User: What is the target?

Advisor: It is a protein from unclassified Acidobacteriota with an Mrr-type (type IV) restriction endonuclease domain, and the sequence may cover just one domain.

User: The target sequence is MLTAAVIGTYGEVHATAWLRANGWRCYRNTQLPGATDIEAAAGTRSLLVQVKTAIWPNFPASLSGEEKRSIVARANRNQKEAWLAQLQINREGALVGSITWTKLN

The starting nanobody is QVQLVESGGGSVQAGGSLRLSCAASGVSSSISDVGWFRQAPGKQREFVAAINLSVGIKYYADSVKGRFTITRDNAKNTMYLQMDSLKPEDTAVYYCNADSGGYSYNEGGYWGQGTQVTVSS

Structure prediction before any mutation:
Amino acid sequence: MLTAAVIGTYGEVHATAWLRANGWRCYRNTQLPGATDIEAAAGTRSLLVQVKTAIWPNFPASLSGEEKRSIVARANRNQKEAWLAQLQINREGALVGSITWTKLN
Amino acid sequence: QVQLVESGGGSVQAGGSLRLSCAASGVSSSISDVGWFRQAPGKQREFVAAINLSVGIKYYADSVKGRFTITRDNAKNTMYLQMDSLKPEDTAVYYCNADSGGYSYNEGGYWGQGTQVTVSS
């Protein structure tokens, strides 16, 4: 049975895998509640990424207003891009479809 | 302290195969991913393949998908990179990596000393 924590972990791993496969250097933030899930860089671009994951056929949540304001403020302060990654997994943890990437700032 | 030792590099003609090994010691629960990167002369180090240790997902750079396979033998604390259908552009020093969760990119975690792979046409 997949818990909310395990579902979130699968989502973060899928997003990290996509970023690394596409040339981004990145780290998952596993330590700080409320912090950005992933930080990534390539060339002169730096990203803060928040990940939202659901089990298909449920849709991943959007960011709350507070979550969006928080990541955007942090990104702007540090001259980074803020992004939301939304994705679905099946019950085995495999990616269903593709990741939806939305720039937030 | 984590120590990583690569082996299995060498020279092979295009279309050939090699299998790299990475023996790990001192691996702790703080390691999130294990995998392989490579660096060709005059280029930045680039991602090749990795396994996430918490959920077991394997992932690959687009340039190697379908040709390279990463596996891990948990009992021996060793991971492998099977490299098939090798091309001259695969020529590089290959590094194994144990990534510690946190705030470091490209320089985070632990790295082996590297093993040379040379693919001649």

Where does it sit?

Advisor: Against a target helix spanning Thr9 to Ala21 and the strands beside it. Both chains are numbered sequentially, without antibody numbering. The structures and binding effects here may be believable, but all are computed, not measured. Each step swaps nanobody residues in the incumbent, the best design so far.

User: What do asparagine 52 to valine and serine 104 to alanine do?

Advisor: Predicted binding is about unchanged, so the start remains the incumbent. In CDR2, Val52 trades target Val13 for Thr9 and Arg28, while CDR3's Ala104 only grazes target Tyr27, as serine does. Gains and losses elsewhere seem to cancel.

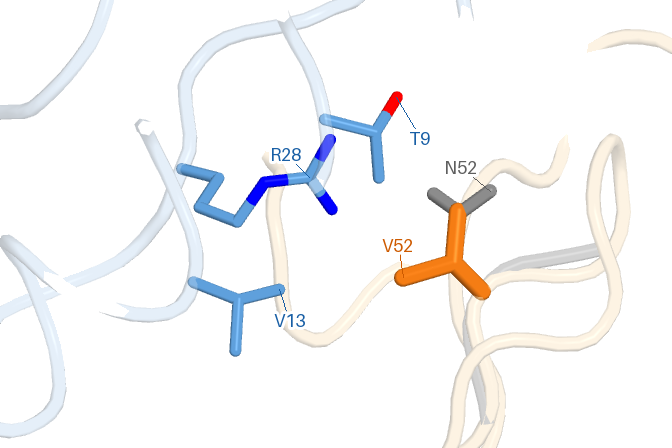
Asparagine 52 to valine near target Thr9, Val13 and Arg28, with the old side chain gray, the new one orange and target residues blue. Only one of the repeated predictions is pictured each time, with dashes for its possible hydrogen bonds; some don't hold up in repeat predictions, and the text doesn't count them.

User: And glycine 102 to leucine with asparagine 106 to glutamine?

Advisor: The pair is predicted to impair binding. Both original CDR3 residues merely skim the target's strands. The variant has no reliable pose, so contacts cannot explain the loss.

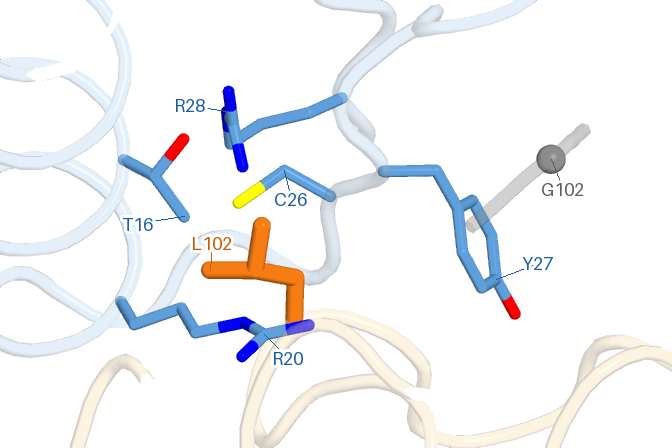
Glycine 102 to leucine, overlaid on the earlier pose near target Cys26, Tyr27 and Arg28.

User: What about tyrosine 59 to phenylalanine with serine 104 to alanine?

Advisor: This step is inferior by the score, and its pose is uncertain. CDR2's Tyr59 rests on target Ala17 and hydrogen-bonds to Arg20. Phenylalanine lacks the hydroxyl, a plausible cause, though the swap is not isolated.

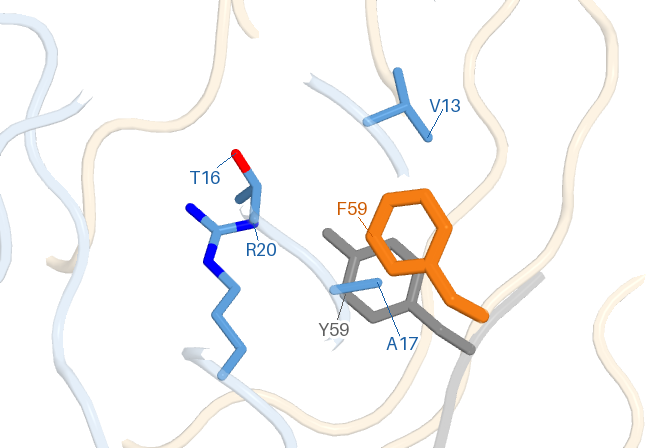
Tyrosine 59 to phenylalanine beside target Ala17 and Arg20.

User: How does serine 104 to tryptophan fare?

Advisor: Predicted binding is far stronger, making this the incumbent. Where serine hardly reaches the target, the broad indole covers Arg25, Cys26, Tyr27, Glu39 and Ala40, probably burying much more surface. The pose shifts: nanobody Tyr105 gives up packing on target Tyr27 and Ala41, meets Arg20 and forms a backbone hydrogen bond with Cys26. Nanobody Asn106 also bonds to Arg20.

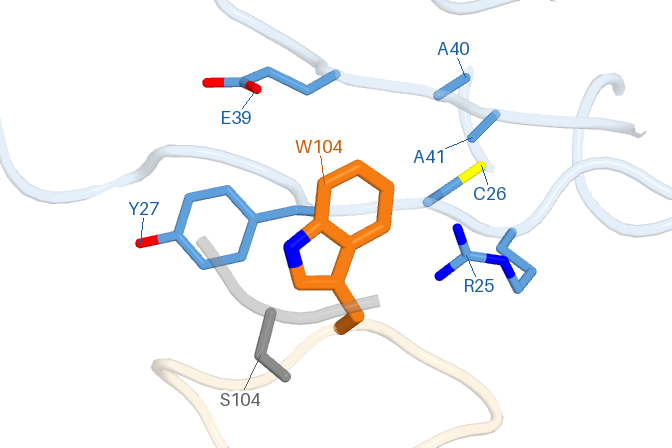
Serine 104 to tryptophan against target Arg25, Cys26, Tyr27, Glu39 and Ala40.

User: Serine 54 to histidine with tyrosine 103 to valine?

Advisor: Together they are predicted to destabilize the complex. CDR2's His54 still only brushes target Thr9, and Val103 in CDR3 loses tyrosine's faint touch on target Tyr27. Such small contact changes explain little.

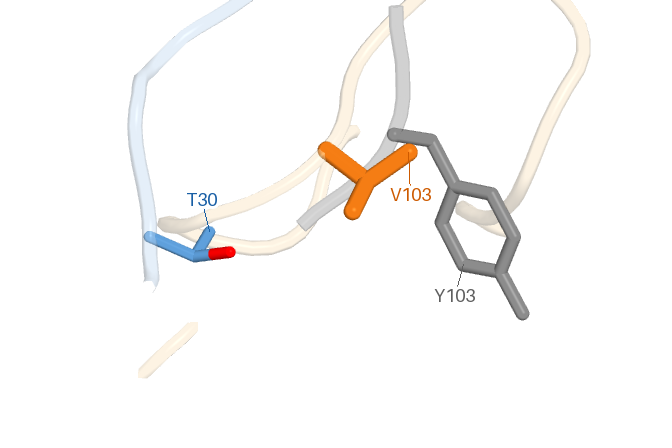
Tyrosine 103 to valine near target Thr30.

User: What happens with tryptophan 104 to isoleucine and tyrosine 105 to tryptophan?

Advisor: Predicted binding is weaker. Ile104 scarcely reaches target Tyr27, and in a shifted pose Trp105 lies on target Glu39 and Ala40, without tyrosine's bond to Cys26. Isoleucine may be too small to replace the indole.

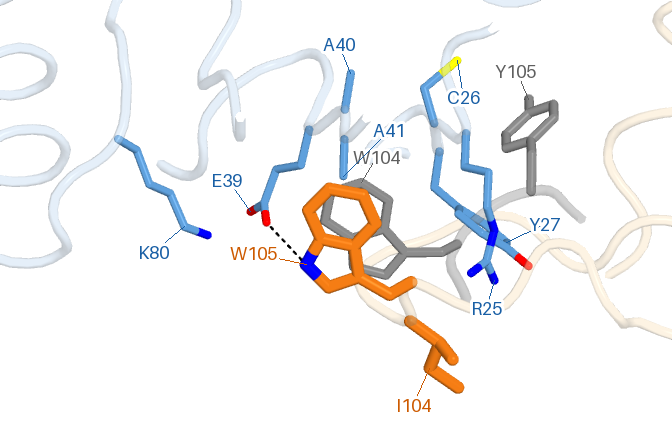
Tryptophan 104 to isoleucine and tyrosine 105 to tryptophan near target Tyr27, Glu39 and Ala40.

User: And tryptophan 104 to tyrosine alone?

Advisor: That swap is predicted to impair binding. The pose moves, with Tyr104 leaving tryptophan's patch for target Asn29 and Leu32, and the bonds from nanobody Tyr105 and Asn106 disappear. An aromatic ring as such is apparently not enough.

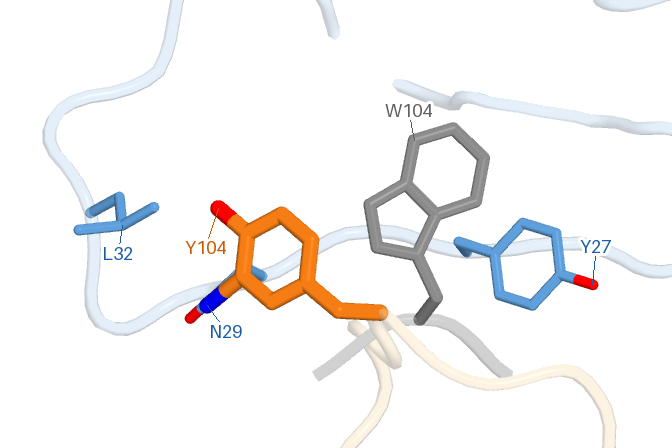
Tryptophan 104 to tyrosine near target Tyr27, Asn29 and Leu32.

User: Aspartate 33 to leucine with glutamate 107 to aspartate?

Advisor: The result is far inferior by the score, with no dependable pose. In the incumbent, CDR1's Asp33 lies near target Arg20 and CDR3's Glu107 forms a salt bridge with target Arg25. Removing one acid and shortening the other may weaken the attraction to these arginines.

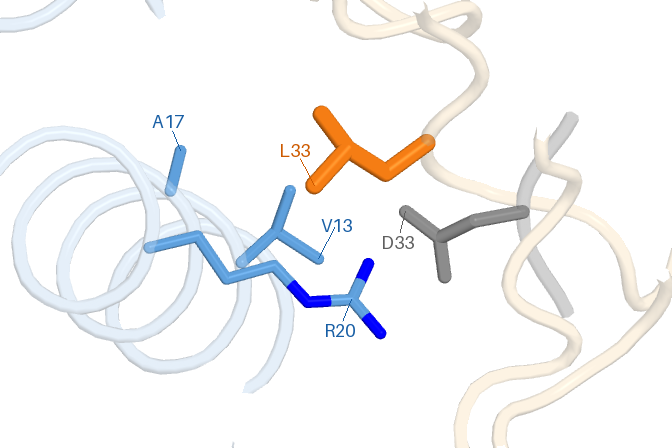
Aspartate 33 to leucine near target Val13, Ala17 and Arg20.

User: What of serine 54 to glutamate with glycine 101 to aspartate?

Advisor: They are predicted to improve binding, and both enter the incumbent. Glu54 turns a marginal contact into packing on target Thr9 and a salt bridge with Arg28. CDR3's Asp101 hydrogen-bonds to target Thr30, where glycine has no lasting contact. Acids seem to suit Arg28's surroundings, though neither swap earns separate credit.

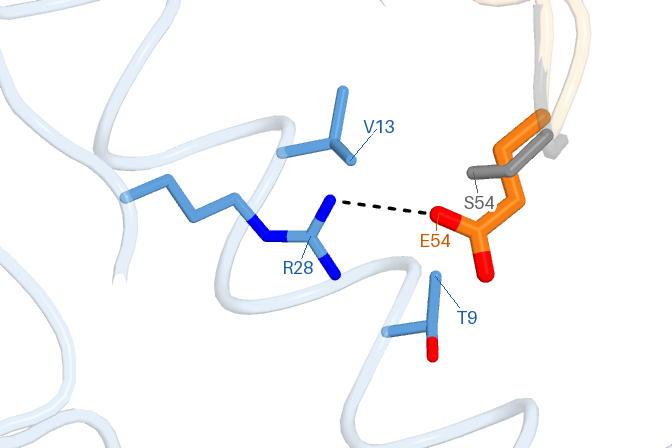
Serine 54 to glutamate beside target Thr9, Val13 and Arg28.

User: Tyrosine 103 to tryptophan with tyrosine 105 to phenylalanine?

Advisor: Predicted binding is much weaker. Trp103 gains packing on target Tyr27 and Glu39, but Phe105 abandons Thr16, Arg20 and Cys26 for Arg25, and nanobody Trp104 loses much of its patch. The new ring may compete with Trp104 for space.

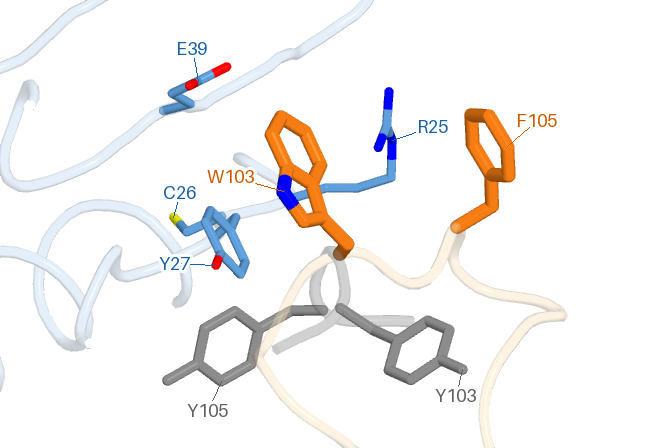
Tyrosine 103 to tryptophan and tyrosine 105 to phenylalanine near target Arg25, Tyr27 and Glu39.

User: How about isoleucine 57 to glutamate and tyrosine 103 to lysine?

Advisor: They are predicted to destabilize the complex severely. CDR2's Ile57 nestles against target Tyr10, Val13 and His14; glutamate loses Tyr10 and puts charge on a largely nonpolar patch, which may be costly. Lys103, like tyrosine, just skims target Tyr27.

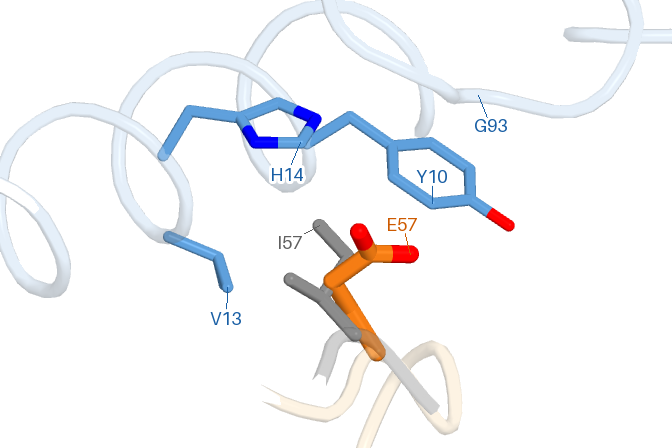
Isoleucine 57 to glutamate against target Tyr10, Val13 and His14.

User: Aspartate 101 to asparagine with glycine 102 to proline?

Advisor: This step is predicted to impair binding greatly. Asn101 bonds to the target's Arg28 backbone instead of Thr30, Pro102 makes no stable contact, and nanobody Trp104 loses target Arg25, Cys26 and Glu39. Proline may distort the loop, though the lost charge could also matter.

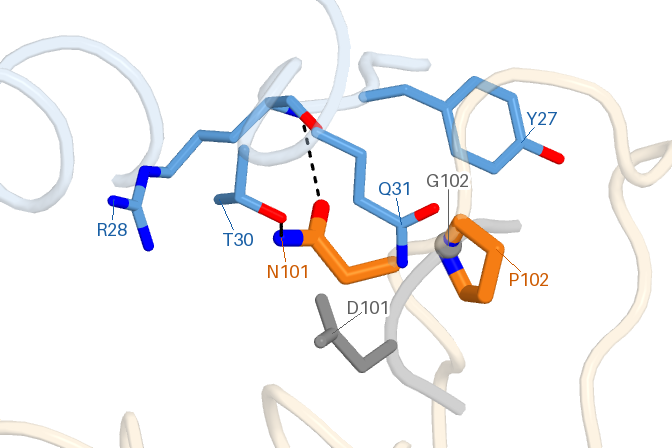
Aspartate 101 to asparagine and glycine 102 to proline near target Tyr27, Arg28 and Thr30.

User: And tyrosine 103 to glycine with tyrosine 105 to arginine?

Advisor: By the score, that is far inferior. Gly103 loses touch with the target, and Arg105 exchanges tyrosine's packing and backbone bond for a salt bridge with target Glu39. Nanobody Asn106 and Glu107 lose their arginine partners too, so one new ion pair seems poor compensation.

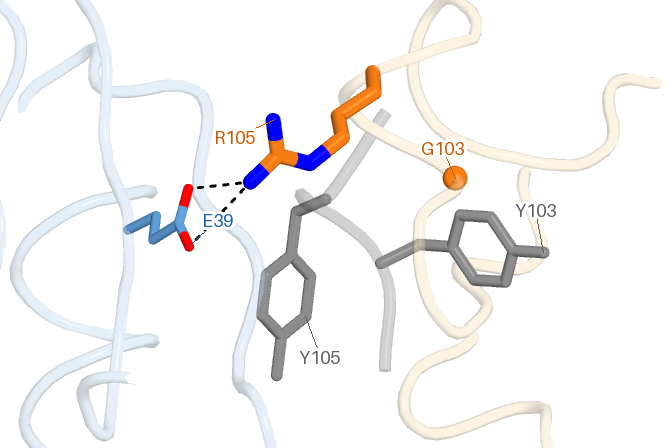
Tyrosine 103 to glycine and tyrosine 105 to arginine near target Glu39.

User: What do aspartate 99 to glutamate and tyrosine 105 to tryptophan do?

Advisor: They are predicted to stabilize the complex, and both join the incumbent. CDR3's Glu99 keeps the salt bridge with target Arg20, which gains nanobody Phe37 and Asn97 as partners while losing Asn106. Trp105 retains tyrosine's contacts and adds target Arg28. Its different placement alongside Ile104 suggests it depends on Trp104, although Glu99 may contribute.

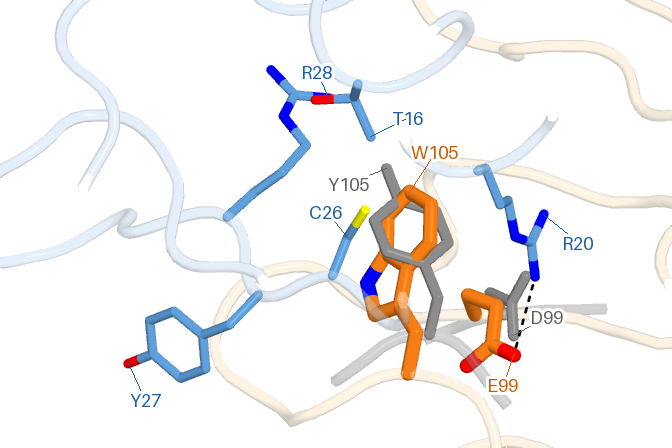
Aspartate 99 to glutamate and tyrosine 105 to tryptophan near target Thr16, Arg20, Cys26 and Arg28.

User: Glutamate 54 to isoleucine with tyrosine 59 to arginine?

Advisor: Predicted binding is far weaker, and no trustworthy pose emerges. The incumbent's Glu54 packs on target Thr9, and its Tyr59 bonds to target Arg20. Placing another arginine there could cause repulsion, but either swap may be responsible.

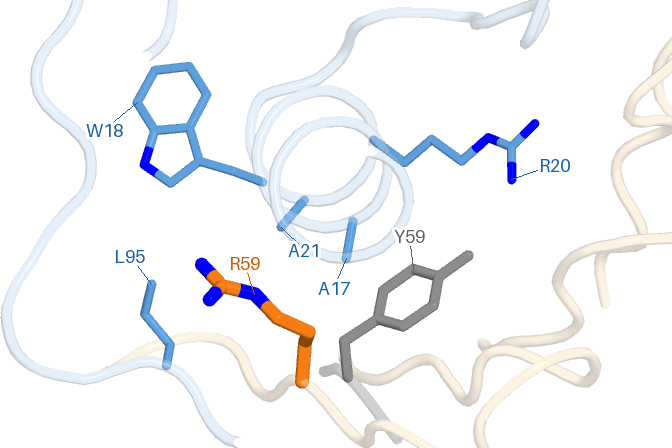
Tyrosine 59 to arginine near target Ala17, Arg20 and Ala21.

User: Isoleucine 57 to leucine with tyrosine 103 to glutamate?

Advisor: The pair is predicted to impair binding sharply. Leu57, like Glu57, misses target Tyr10, hinting that shape matters as well as hydrophobicity. Glu103 stays as peripheral as tyrosine, yet nanobody Asp101 and Gly102 lose contacts with target Arg28.

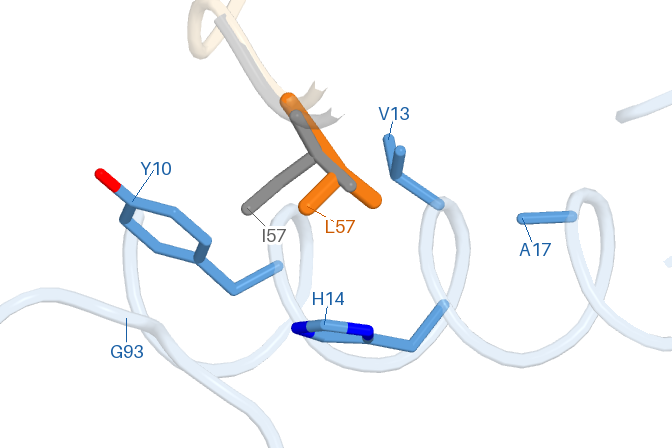
Isoleucine 57 to leucine against target Tyr10, Val13 and His14.

User: Which design is best overall?

Advisor: The incumbent carrying Glu54, Glu99, Asp101, Trp104 and Trp105. It is far superior to the start by the score, with a confidently predicted interface.

Its sequence is QVQLVESGGGSVQAGGSLRLSCAASGVSSSISDVGWFRQAPGKQREFVAAINLEVGIKYYADSVKGRFTITRDNAKNTMYLQMDSLKPEDTAVYYCNAESDGYWWNEGGYWGQGTQVTVSS

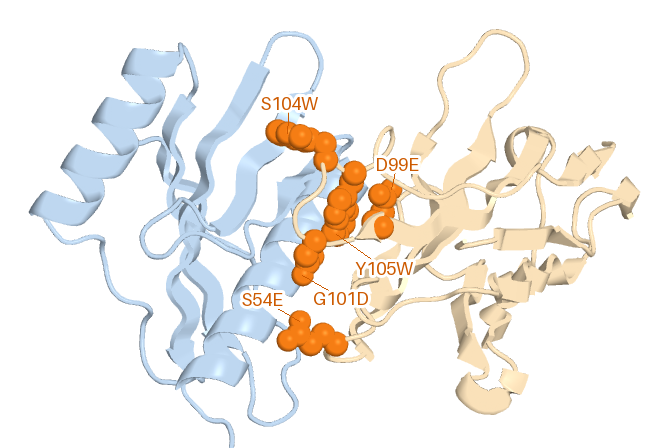
The whole final complex, with the target pale blue, the nanobody pale orange and changed side chains as orange spheres.

User: So what does this target want from a binder?

Advisor: The predictions most clearly favor tryptophan at nanobody position 104, spread across the target's strands, with a second at 105 reaching the helix. They favor acids at 99, 101 and 107, facing target Arg20, Arg28 and Arg25 respectively, and Glu54 beside target Thr9. On the helix, they favor keeping the nanobody's branched Ile57 and hydrogen-bonding Tyr59.

They argue against smaller side chains at 104 and, on evidence from paired swaps only, against arginine at 59 or 105, removing Asp33, and replacing Gly102 or Tyr103. Those two have little side-chain contact with the target but may shape the loop.